# Reading a nanobody interface, one mutation at a time

The target, a peptidase inhibitor family I36 protein from Streptomyces luteireticuli: MRVGFARLATCAGAVALLAGLSATSATATARVAPDSGDCRQGEFCLWDDADYQGRFGFFTSQVANLRQNGLNDNVSSVINKTDRSWCLYRDADFSGEYRVIRPGQWVPNLRNSTWGFNDMASSARPC

The starting binder, a 126-residue nanobody: QVQLVESGGGPVEAGGSLRLSCAASGRISSRYTMAWFRQAPGKEREFLSVLWLRNNETSIADSVKGRFTMSRDPAKITVYLQMNGLKPEDTAVYYCAASSRRGFGVSTTEDEYDDWGQGTQVTVSS

Structure prediction before any mutation:
């Protein structure tokens, strides 16, 4: 008689866990997917909003002044699909404080403490 | 389909000026980007300048900065390349190109541009 009571309590608890797995897959689909279709292989790409949103710029070679693209001091996310590191500079003409974006690196938000460079970029080049 | 027709090429003396035109027709719209390239004999096509029809902003290659200027007609989709201080090394066939790609960018690669004109010859005599 004592063995039957412990088995019934544990069996009922296990069935409820299957419903929880369905909720976790919905949460996974809520993440903003990168808009990588806009950024092509071999390009260095910039957005004025986080998570690869908003005004989009793409470059296969250096850009001395992002003002002409409407991206000066507005860059919030970056994708480096080139095979080289790129330096993202605070000032035009590759001057001032900078951050290095490594080959294949995706930066969803330059605001975070690792980068601390949101809305600061004015020029960029391979480095 | 976008059709592009260049004009305004021809002979010019060194130090002279020329203005090239590229008339665009067909399925062109304000989302398009237009560019000038040139190809000297025995060389690959060289990017010169780009204009974004969306906002009329331009970018120009360092090799011709200060001498060449790109612009457009405000009333129609015709872009211009004003060439000043011409040198014998500017002798080339000049091409107009267009791309419908979303975004602002400077691509010096021919593959970015899907539509091309047939070109106009510029010959700069010494």
């Amino acid at each position: 008689m004592r063995v039957g009571f412990a088995r019934l309590a544990t069996c009922a608890g296990a069935v409820a866990l299957l419903a929880g797995l369905s909720a976790t897959s919905a949460t996974a689909t809520a993440r903003v997917a990168p808009d990588s279709g806009d950024c092509r292989q071999g390009e260095f790409c910039l957005w004025d909003d986080a998570d690869y949103q908003g005004r989009f710029g793409f470059f296969t070679s250096q850009v001395a002044n992002l003002r002409q693209n409407g991206l000066n001091d507005n860059v919030s996310s970056v994708i480096n699909k080139t095979d080289r590191s790129w330096c993202l500079y605070r000032d035009a003409d590759f001057s001032g404080e900078y951050r290095v974006i490594r080959p294949g690196q995706w930066v969803p938000n330059l605001r975070n403490s690792t980068w601390g460079f949101n809305d600061m970029a004015s020029s960029a080049r391979p480095c | 389909q976008v059709q592009l027709v260049e004009s305004g090429g021809g002979p010019v003396e060194a130090g002279g000026s020329l203005r090239l035109s590229c008339a665009a027709s067909g399925r062109i719209s304000s989302r398009y980007t237009m560019a000038w390239f040139r190809q000297a004999p025995g060389k690959e096509r060289e990017f010169l300048s780009v204009l974004w029809l969306r906002n009329n902003e331009t970018s120009i290659a360092d090799s011709v900065k200060g001498r060449f200027t790109m612009s457009r007609d405000p009333a129609k989709i015709t872009v211009y390349l004003q060439m000043n201080g011409l040198k014998p090394e500017d002798t080339a066939v000049y091409y107009c190109a267009a791309s419908s790609r979303r975004g602002f960018g400077v691509s010096t690669t021919e593959d970015e541009y899907d539509d091309w004109g047939q070109g106009t010859q510029v010959t700069v005599s010494s």

All structures and binding outcomes here are computed, and none has been measured. Residues are numbered sequentially along each chain, without an antibody numbering scheme.

The site centres on a target strand carrying F56, F58 and F59, flanked by charged loop residues (D38, R40, E43) and a helix bearing Q68 and N69. The nanobody's third binding loop, CDR3, pairs with that strand through the backbones of F104 and V106, while its R101, R102 and E112 meet the charges. In CDR2, binder E57 reaches the helix.

## 1. S99T

Binder S99, in CDR3, makes no steady contact with the target. What's the verdict on S99T?

Result: Unfavourable, with weaker predicted binding.

The candidate cannot be placed reliably on the target. Threonine's extra methyl group may disturb the loop's shape, but no contact explains the loss. The starting design stays.

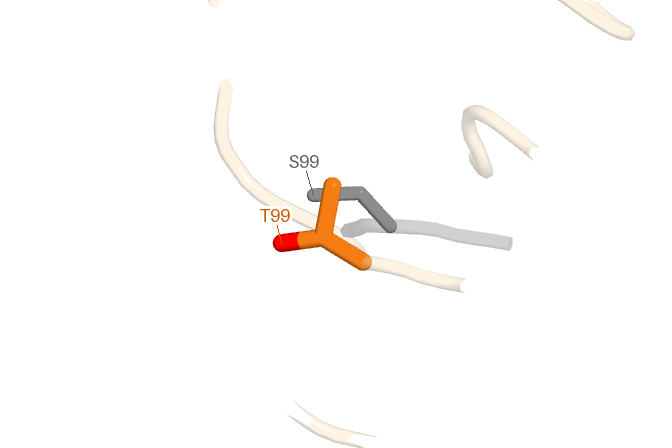
S99T, with the old side chain gray and the new one orange; target residues, blue in these close-ups, are too distant to appear here. The close-ups each come from a single predicted structure, whose polar contacts are dashed; only those that persist from model to model count as bonds in the text.

## 2. F104R

Binder F104 rests against target R55 and N69, and its backbone hydrogen-bonds to those of F56 and F58. Is the F104R variant going to bind worse?

Result: Yes, it is predicted to bind worse.

No dependable binding arrangement emerges. Arginine replaces an aromatic ring with a positive charge near target R55, where it is probably repelled. F104 stays.

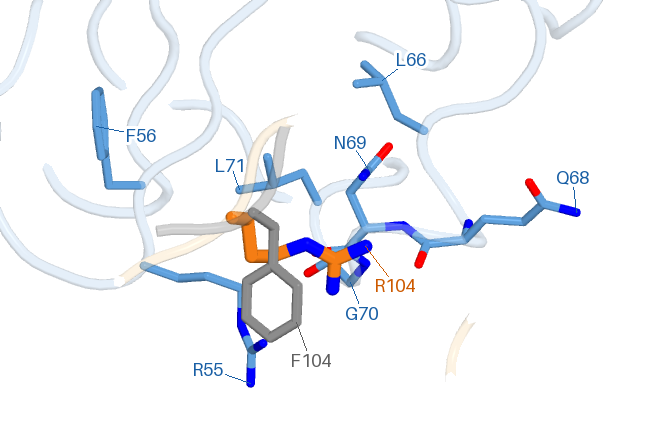
F104R laid onto the earlier design's pose, with target residues including R55, F56 and N69.

## 3. E57N

Binder E57, in CDR2, leans on target Q68. Does E57N make binding tighter, looser or the same?

Result: Tighter, in the prediction.

N57 forms a hydrogen bond to the backbone of target Q68. Asparagine's amide can donate hydrogen bonds, as a charged glutamate cannot, which may explain the gain. E57N becomes the best design so far.

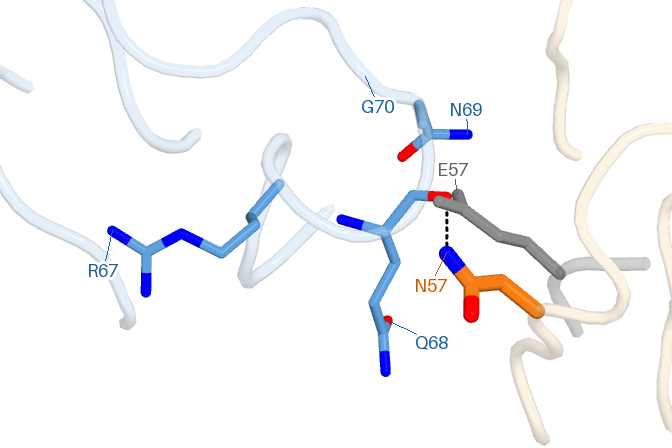
E57N beside target R67, Q68, N69 and G70.

## 4. R101N

Binder R101 forms a salt bridge with target E43, hydrogen-bonds to the backbone of D38, and lies against F58 and the like-charged R40. How does R101N affect recognition of the target?

Result: Predicted recognition suffers badly.

The modelled complex becomes uncertain. Short, neutral asparagine cannot keep the salt bridge and probably cannot reach the other partners, a cost that seems to outweigh any relief from repulsion. R101 stays.

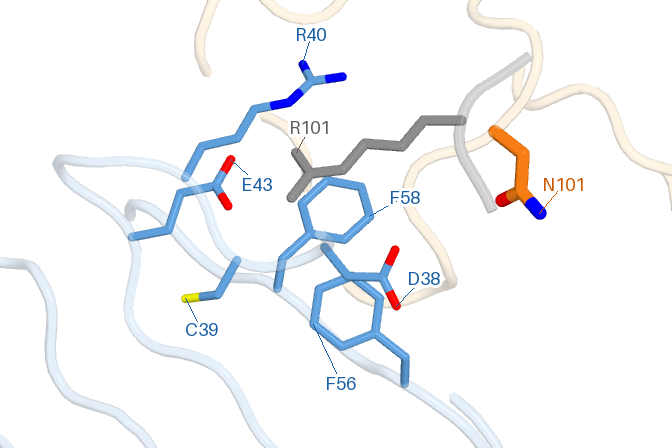
R101N overlaid on the earlier pose, with target D38, R40, E43 and F58.

## 5. G105M

Binder G105 sits between the strand-pairing residues of CDR3 and just grazes target F58, F59 and N69. What's the likely effect of G105M?

Result: Likely a large loss in predicted binding.

The nanobody finds no convincing position. With the backbones so close, there may be no room for methionine's side chain. The mutation is dropped.

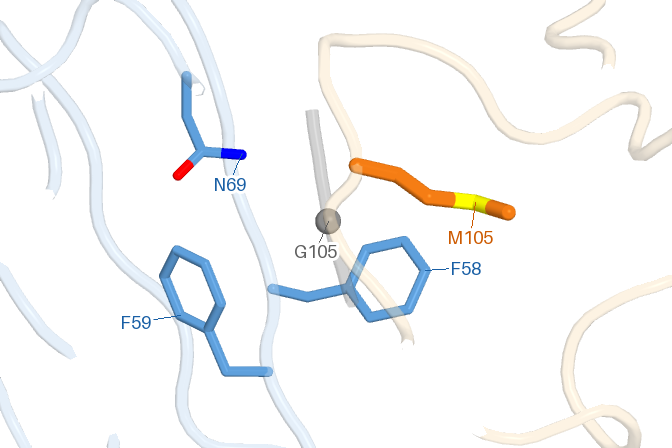
G105M with target F58, F59 and N69.

## 6. V106I

In the best design so far, binder V106 makes backbone hydrogen bonds with target F58 and T60 and sits against F59. What's the verdict on V106I?

Result: Favourable, with a large improvement in predicted binding.

I106 keeps those contacts and also reaches target V63. Elsewhere, binder W52 now touches target Q68, and binder R102 settles against target D38 and F56. The extra carbon plausibly fills a hydrophobic gap while preserving valine's beta-branching, a fork next to the backbone that suits strands. E57N+V106I is carried forward.

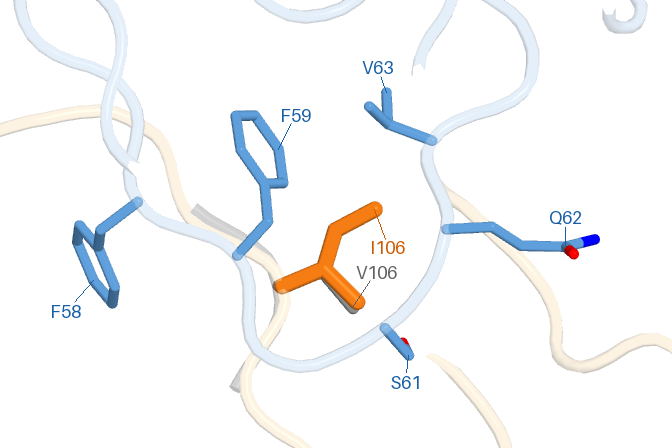
V106I with target residues including F58, F59 and V63.

## 7. E112D

Binder E112, in CDR3, forms a salt bridge with target R40 and touches F58, close to the like-charged E43. Is E112D going to bind worse?

Result: Yes, modelled binding is worse.

D112 retains the salt bridge and remains near target E43, but loses F58. Binder W52 and R102 also lose their packing against target Q68 and D38, respectively. Since the charge is unchanged, glutamate's extra length appears to matter. E112 stays.

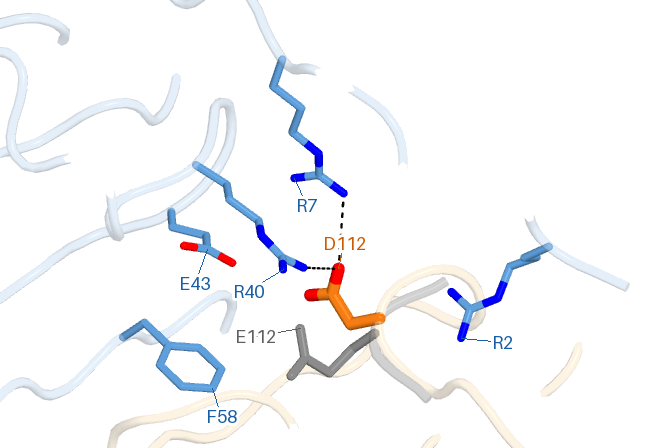
E112D with target residues including R40, E43 and F58.

## 8. I106F

Binder I106 nestles against target F59 and V63. Is binding tighter, looser or the same with I106F?

Result: Much looser, as computed.

F106 preserves the backbone pairing and the contact with target F59, but misses V63. The hydrogen bond from binder framework residue D62 to target Q62 disappears, as does the packing of binder W52 on target Q68 and binder R102 on target D38. A broad, flat ring seems a poor match for this space. I106 stays.

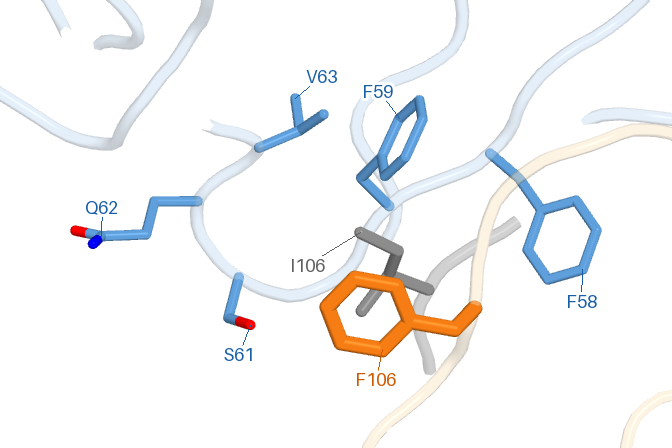
I106F with target residues including F59, Q62 and V63.

## 9. G105L

Binder G105 now only brushes target F58 and N69. What does G105L do to recognition?

Result: Recognition is predicted to suffer greatly.

There is no trustworthy complex to inspect. Leucine's hydrophobicity might suit the nearby phenylalanines, but its bulk probably pushes the paired backbones apart. Glycine is retained.

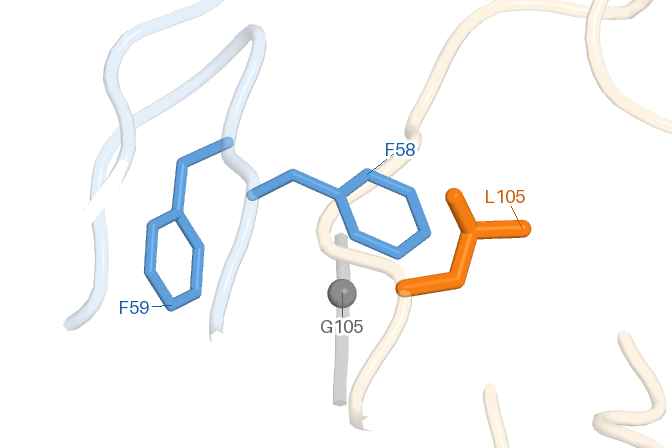
G105L placed on the earlier pose, beside target F58 and F59.

## 10. G105Y

This candidate puts an aromatic ring on the same binder glycine, beside target F58 and N69. What's the likely effect of G105Y?

Result: A large loss in binding is expected.

Again the placement is unresolved, and G105 stays. Three differently shaped side chains fare alike, suggesting that the position needs either glycine's small size or its backbone freedom.

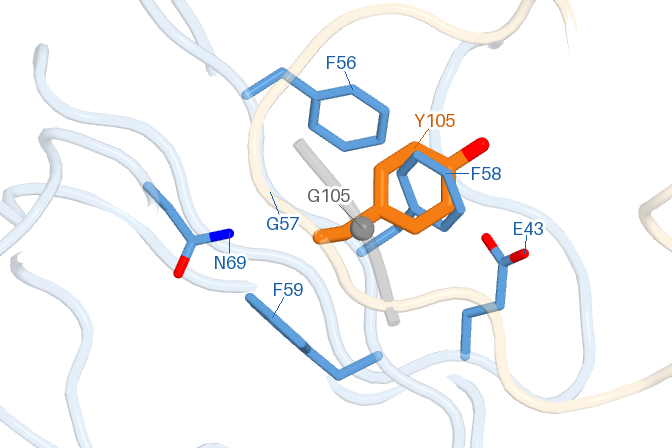
G105Y laid onto the earlier pose, with target residues including F56, F58, F59 and N69.

## 11. G103R

Binder G103, another CDR3 glycine, makes only glancing contact with target F56 and F58. What's the verdict on G103R?

Result: Unfavourable, with far weaker predicted binding.

The candidate has no well-defined position on the target. Arginine could crowd the strand, restrict the loop's turn or add too much positive charge beside binder R101 and R102. G103 stays.

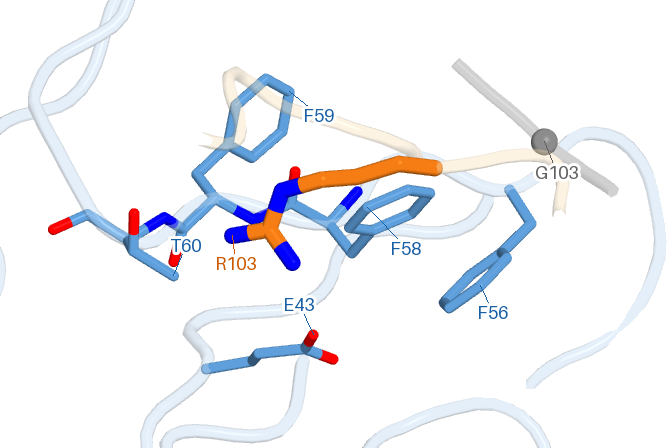
G103R overlaid on the earlier pose, with target residues including E43, F56 and F58.

## 12. R101F

Binder R101 spans target D38, R40, E43 and the aromatic F58. Is R101F going to bind worse?

Result: Yes, far worse in the prediction.

No reliable complex results. Phenylalanine offers bulk, but its ring can supply neither the salt bridge nor the hydrogen bond. Together with R101N, this suggests that the position needs reach and positive charge combined. Arginine is kept.

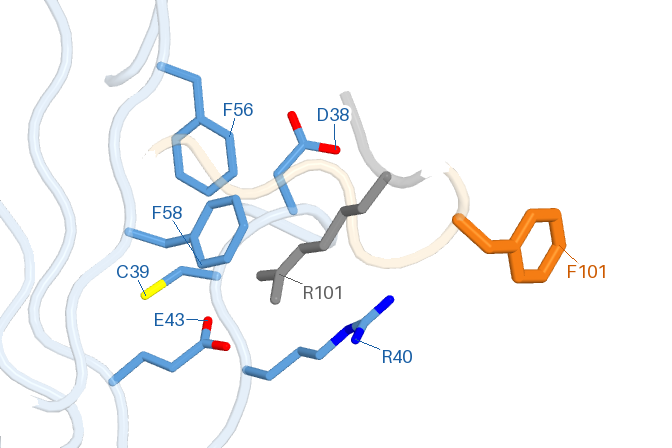
R101F placed on the earlier pose, with target D38, R40, E43 and F58.

## 13. T58N

Binder T58, in CDR2, hydrogen-bonds through its backbone to target Q68. Does T58N give tighter, looser or the same binding?

Result: About the same, as modelled.

Binder N58 makes the same bond, and because that bond uses the backbone, the side-chain swap probably matters little. The best design so far keeps T58.

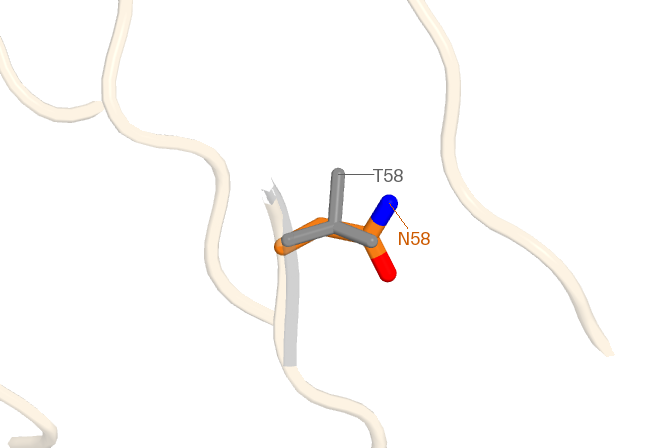
T58N, with no target residue near enough to draw.

## 14. T33S

Binder T33, in CDR1, has no lasting contact with the target. How does T33S affect recognition?

Result: Predicted recognition improves.

S33 makes no steady contact either, and the packing of binder W52 on target Q68 and binder R102 on target D38 is lost, so those two contacts look dispensable. The contacts do not explain the gain, though a smaller residue might let neighbouring loops settle. T33S+E57N+V106I becomes the best design so far.

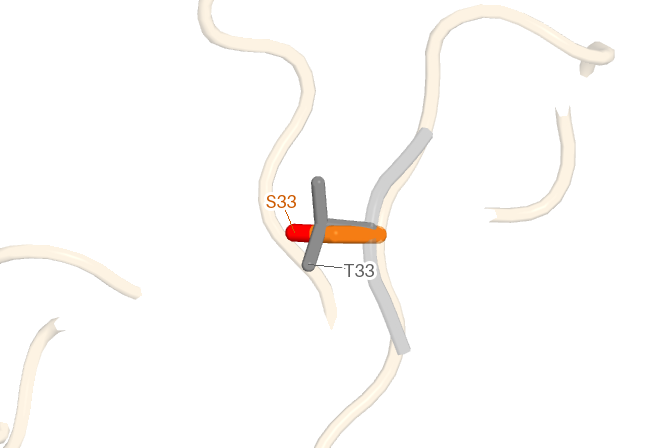
T33S, with no target residue within drawing range.

## 15. E112Y

Binder E112 still pairs with target R40 and rests on F58, near E43. What's the likely effect of E112Y?

Result: Likely a large loss in computed binding.

Y112 lies against target E43 but gives up both R40 and F58, while binder F104 picks up contact with target R55. Losing the salt bridge probably explains why the drop is larger than with aspartate, which keeps it. E112 stays.

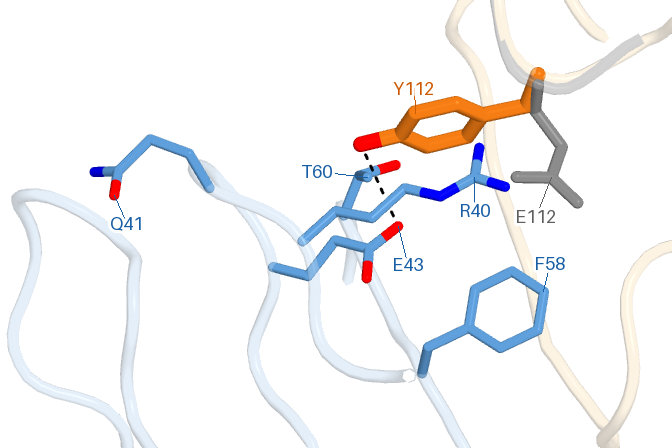
E112Y with target residues including R40, E43 and F58.

## 16. I106L

Binder I106 pairs with the backbone of target F58 and T60 while touching F59 and V63. What's the verdict on swapping it for its isomer, I106L?

Result: Unfavourable, with much weaker binding predicted.

The binding arrangement is no longer clear. Leucine matches isoleucine in size but branches one carbon farther out. Valine and isoleucine both fare better than leucine or phenylalanine appear to tolerate this site, as judged by the large drops with the latter pair, so branching position may matter. I106 stays.

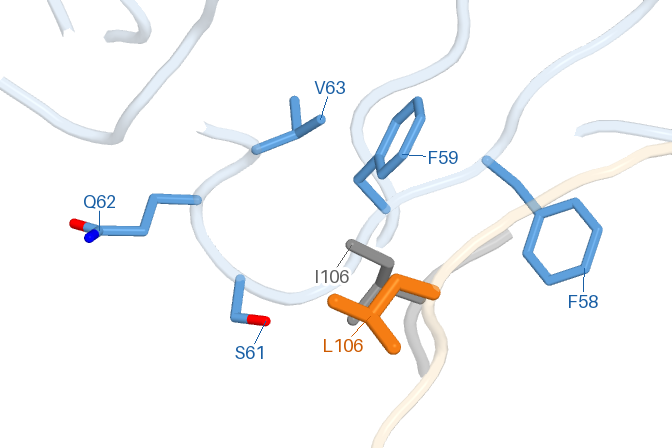
I106L beside target F58, F59, S61, Q62 and V63.

## 17. S107L

Binder S107, in CDR3, lightly touches target F58 and T60. Is S107L going to bind worse?

Result: Yes, it is expected to bind far worse.

The nanobody cannot be positioned with confidence. Leucine may crowd the end of the paired segment, or serine's hydroxyl may help shape the loop. The light contacts do not settle which, and S107 stays.

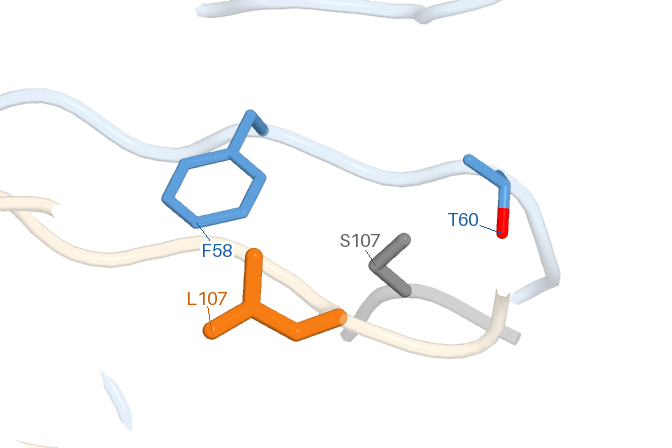
S107L laid onto the earlier pose, beside target F58 and T60.

## The best design and what this target wants

The overall best design is T33S+E57N+V106I: QVQLVESGGGPVEAGGSLRLSCAASGRISSRYSMAWFRQAPGKEREFLSVLWLRNNNTSIADSVKGRFTMSRDPAKITVYLQMNGLKPEDTAVYYCAASSRRGFGISTTEDEYDDWGQGTQVTVSS

It is predicted to bind far better than the start, with a confidently modelled interface.

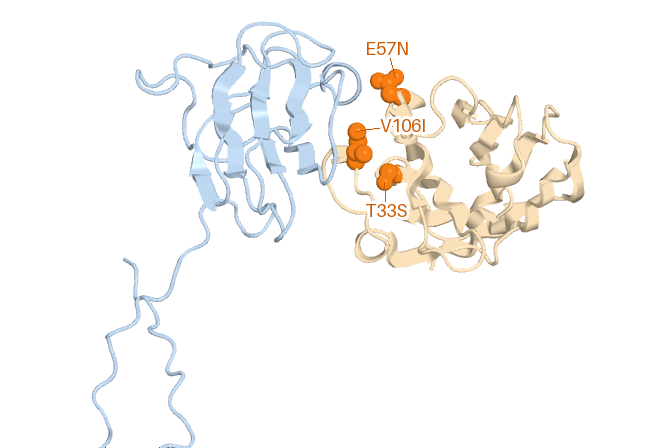
The whole final complex, with the target pale blue, the binder pale orange and the side chains changed by T33S+E57N+V106I as orange spheres.

The predictions favour a CDR3 that pairs backbone to backbone with target F56, F58 and T60. Along that loop, they prefer phenylalanine over arginine at 104, and isoleucine at 106, where it reaches target F59 and V63. Hydrophobicity alone seems insufficient at 106, since leucine and phenylalanine both cost heavily. Avoid bulky replacements for binder G103, G105 and S107, because light contact need not mean spare room.

At the charged patch, the predictions favour long, complementary side chains: binder R101 for target E43, and binder E112 for target R40, both also touching target F58. Avoid shortening or neutralising either. Binder R102 adds a salt bridge to target D38, though no candidate tests it.

Around the edge, binder N57 is favoured for hydrogen bonding to target Q68, and binder position 58 accepts threonine or asparagine. Binder W52, D62 and T108, also untested, meet target N69, Q62 and T60, respectively. Even without steady target contact, small changes count: the predictions prefer serine to threonine at both binder positions 33 and 99.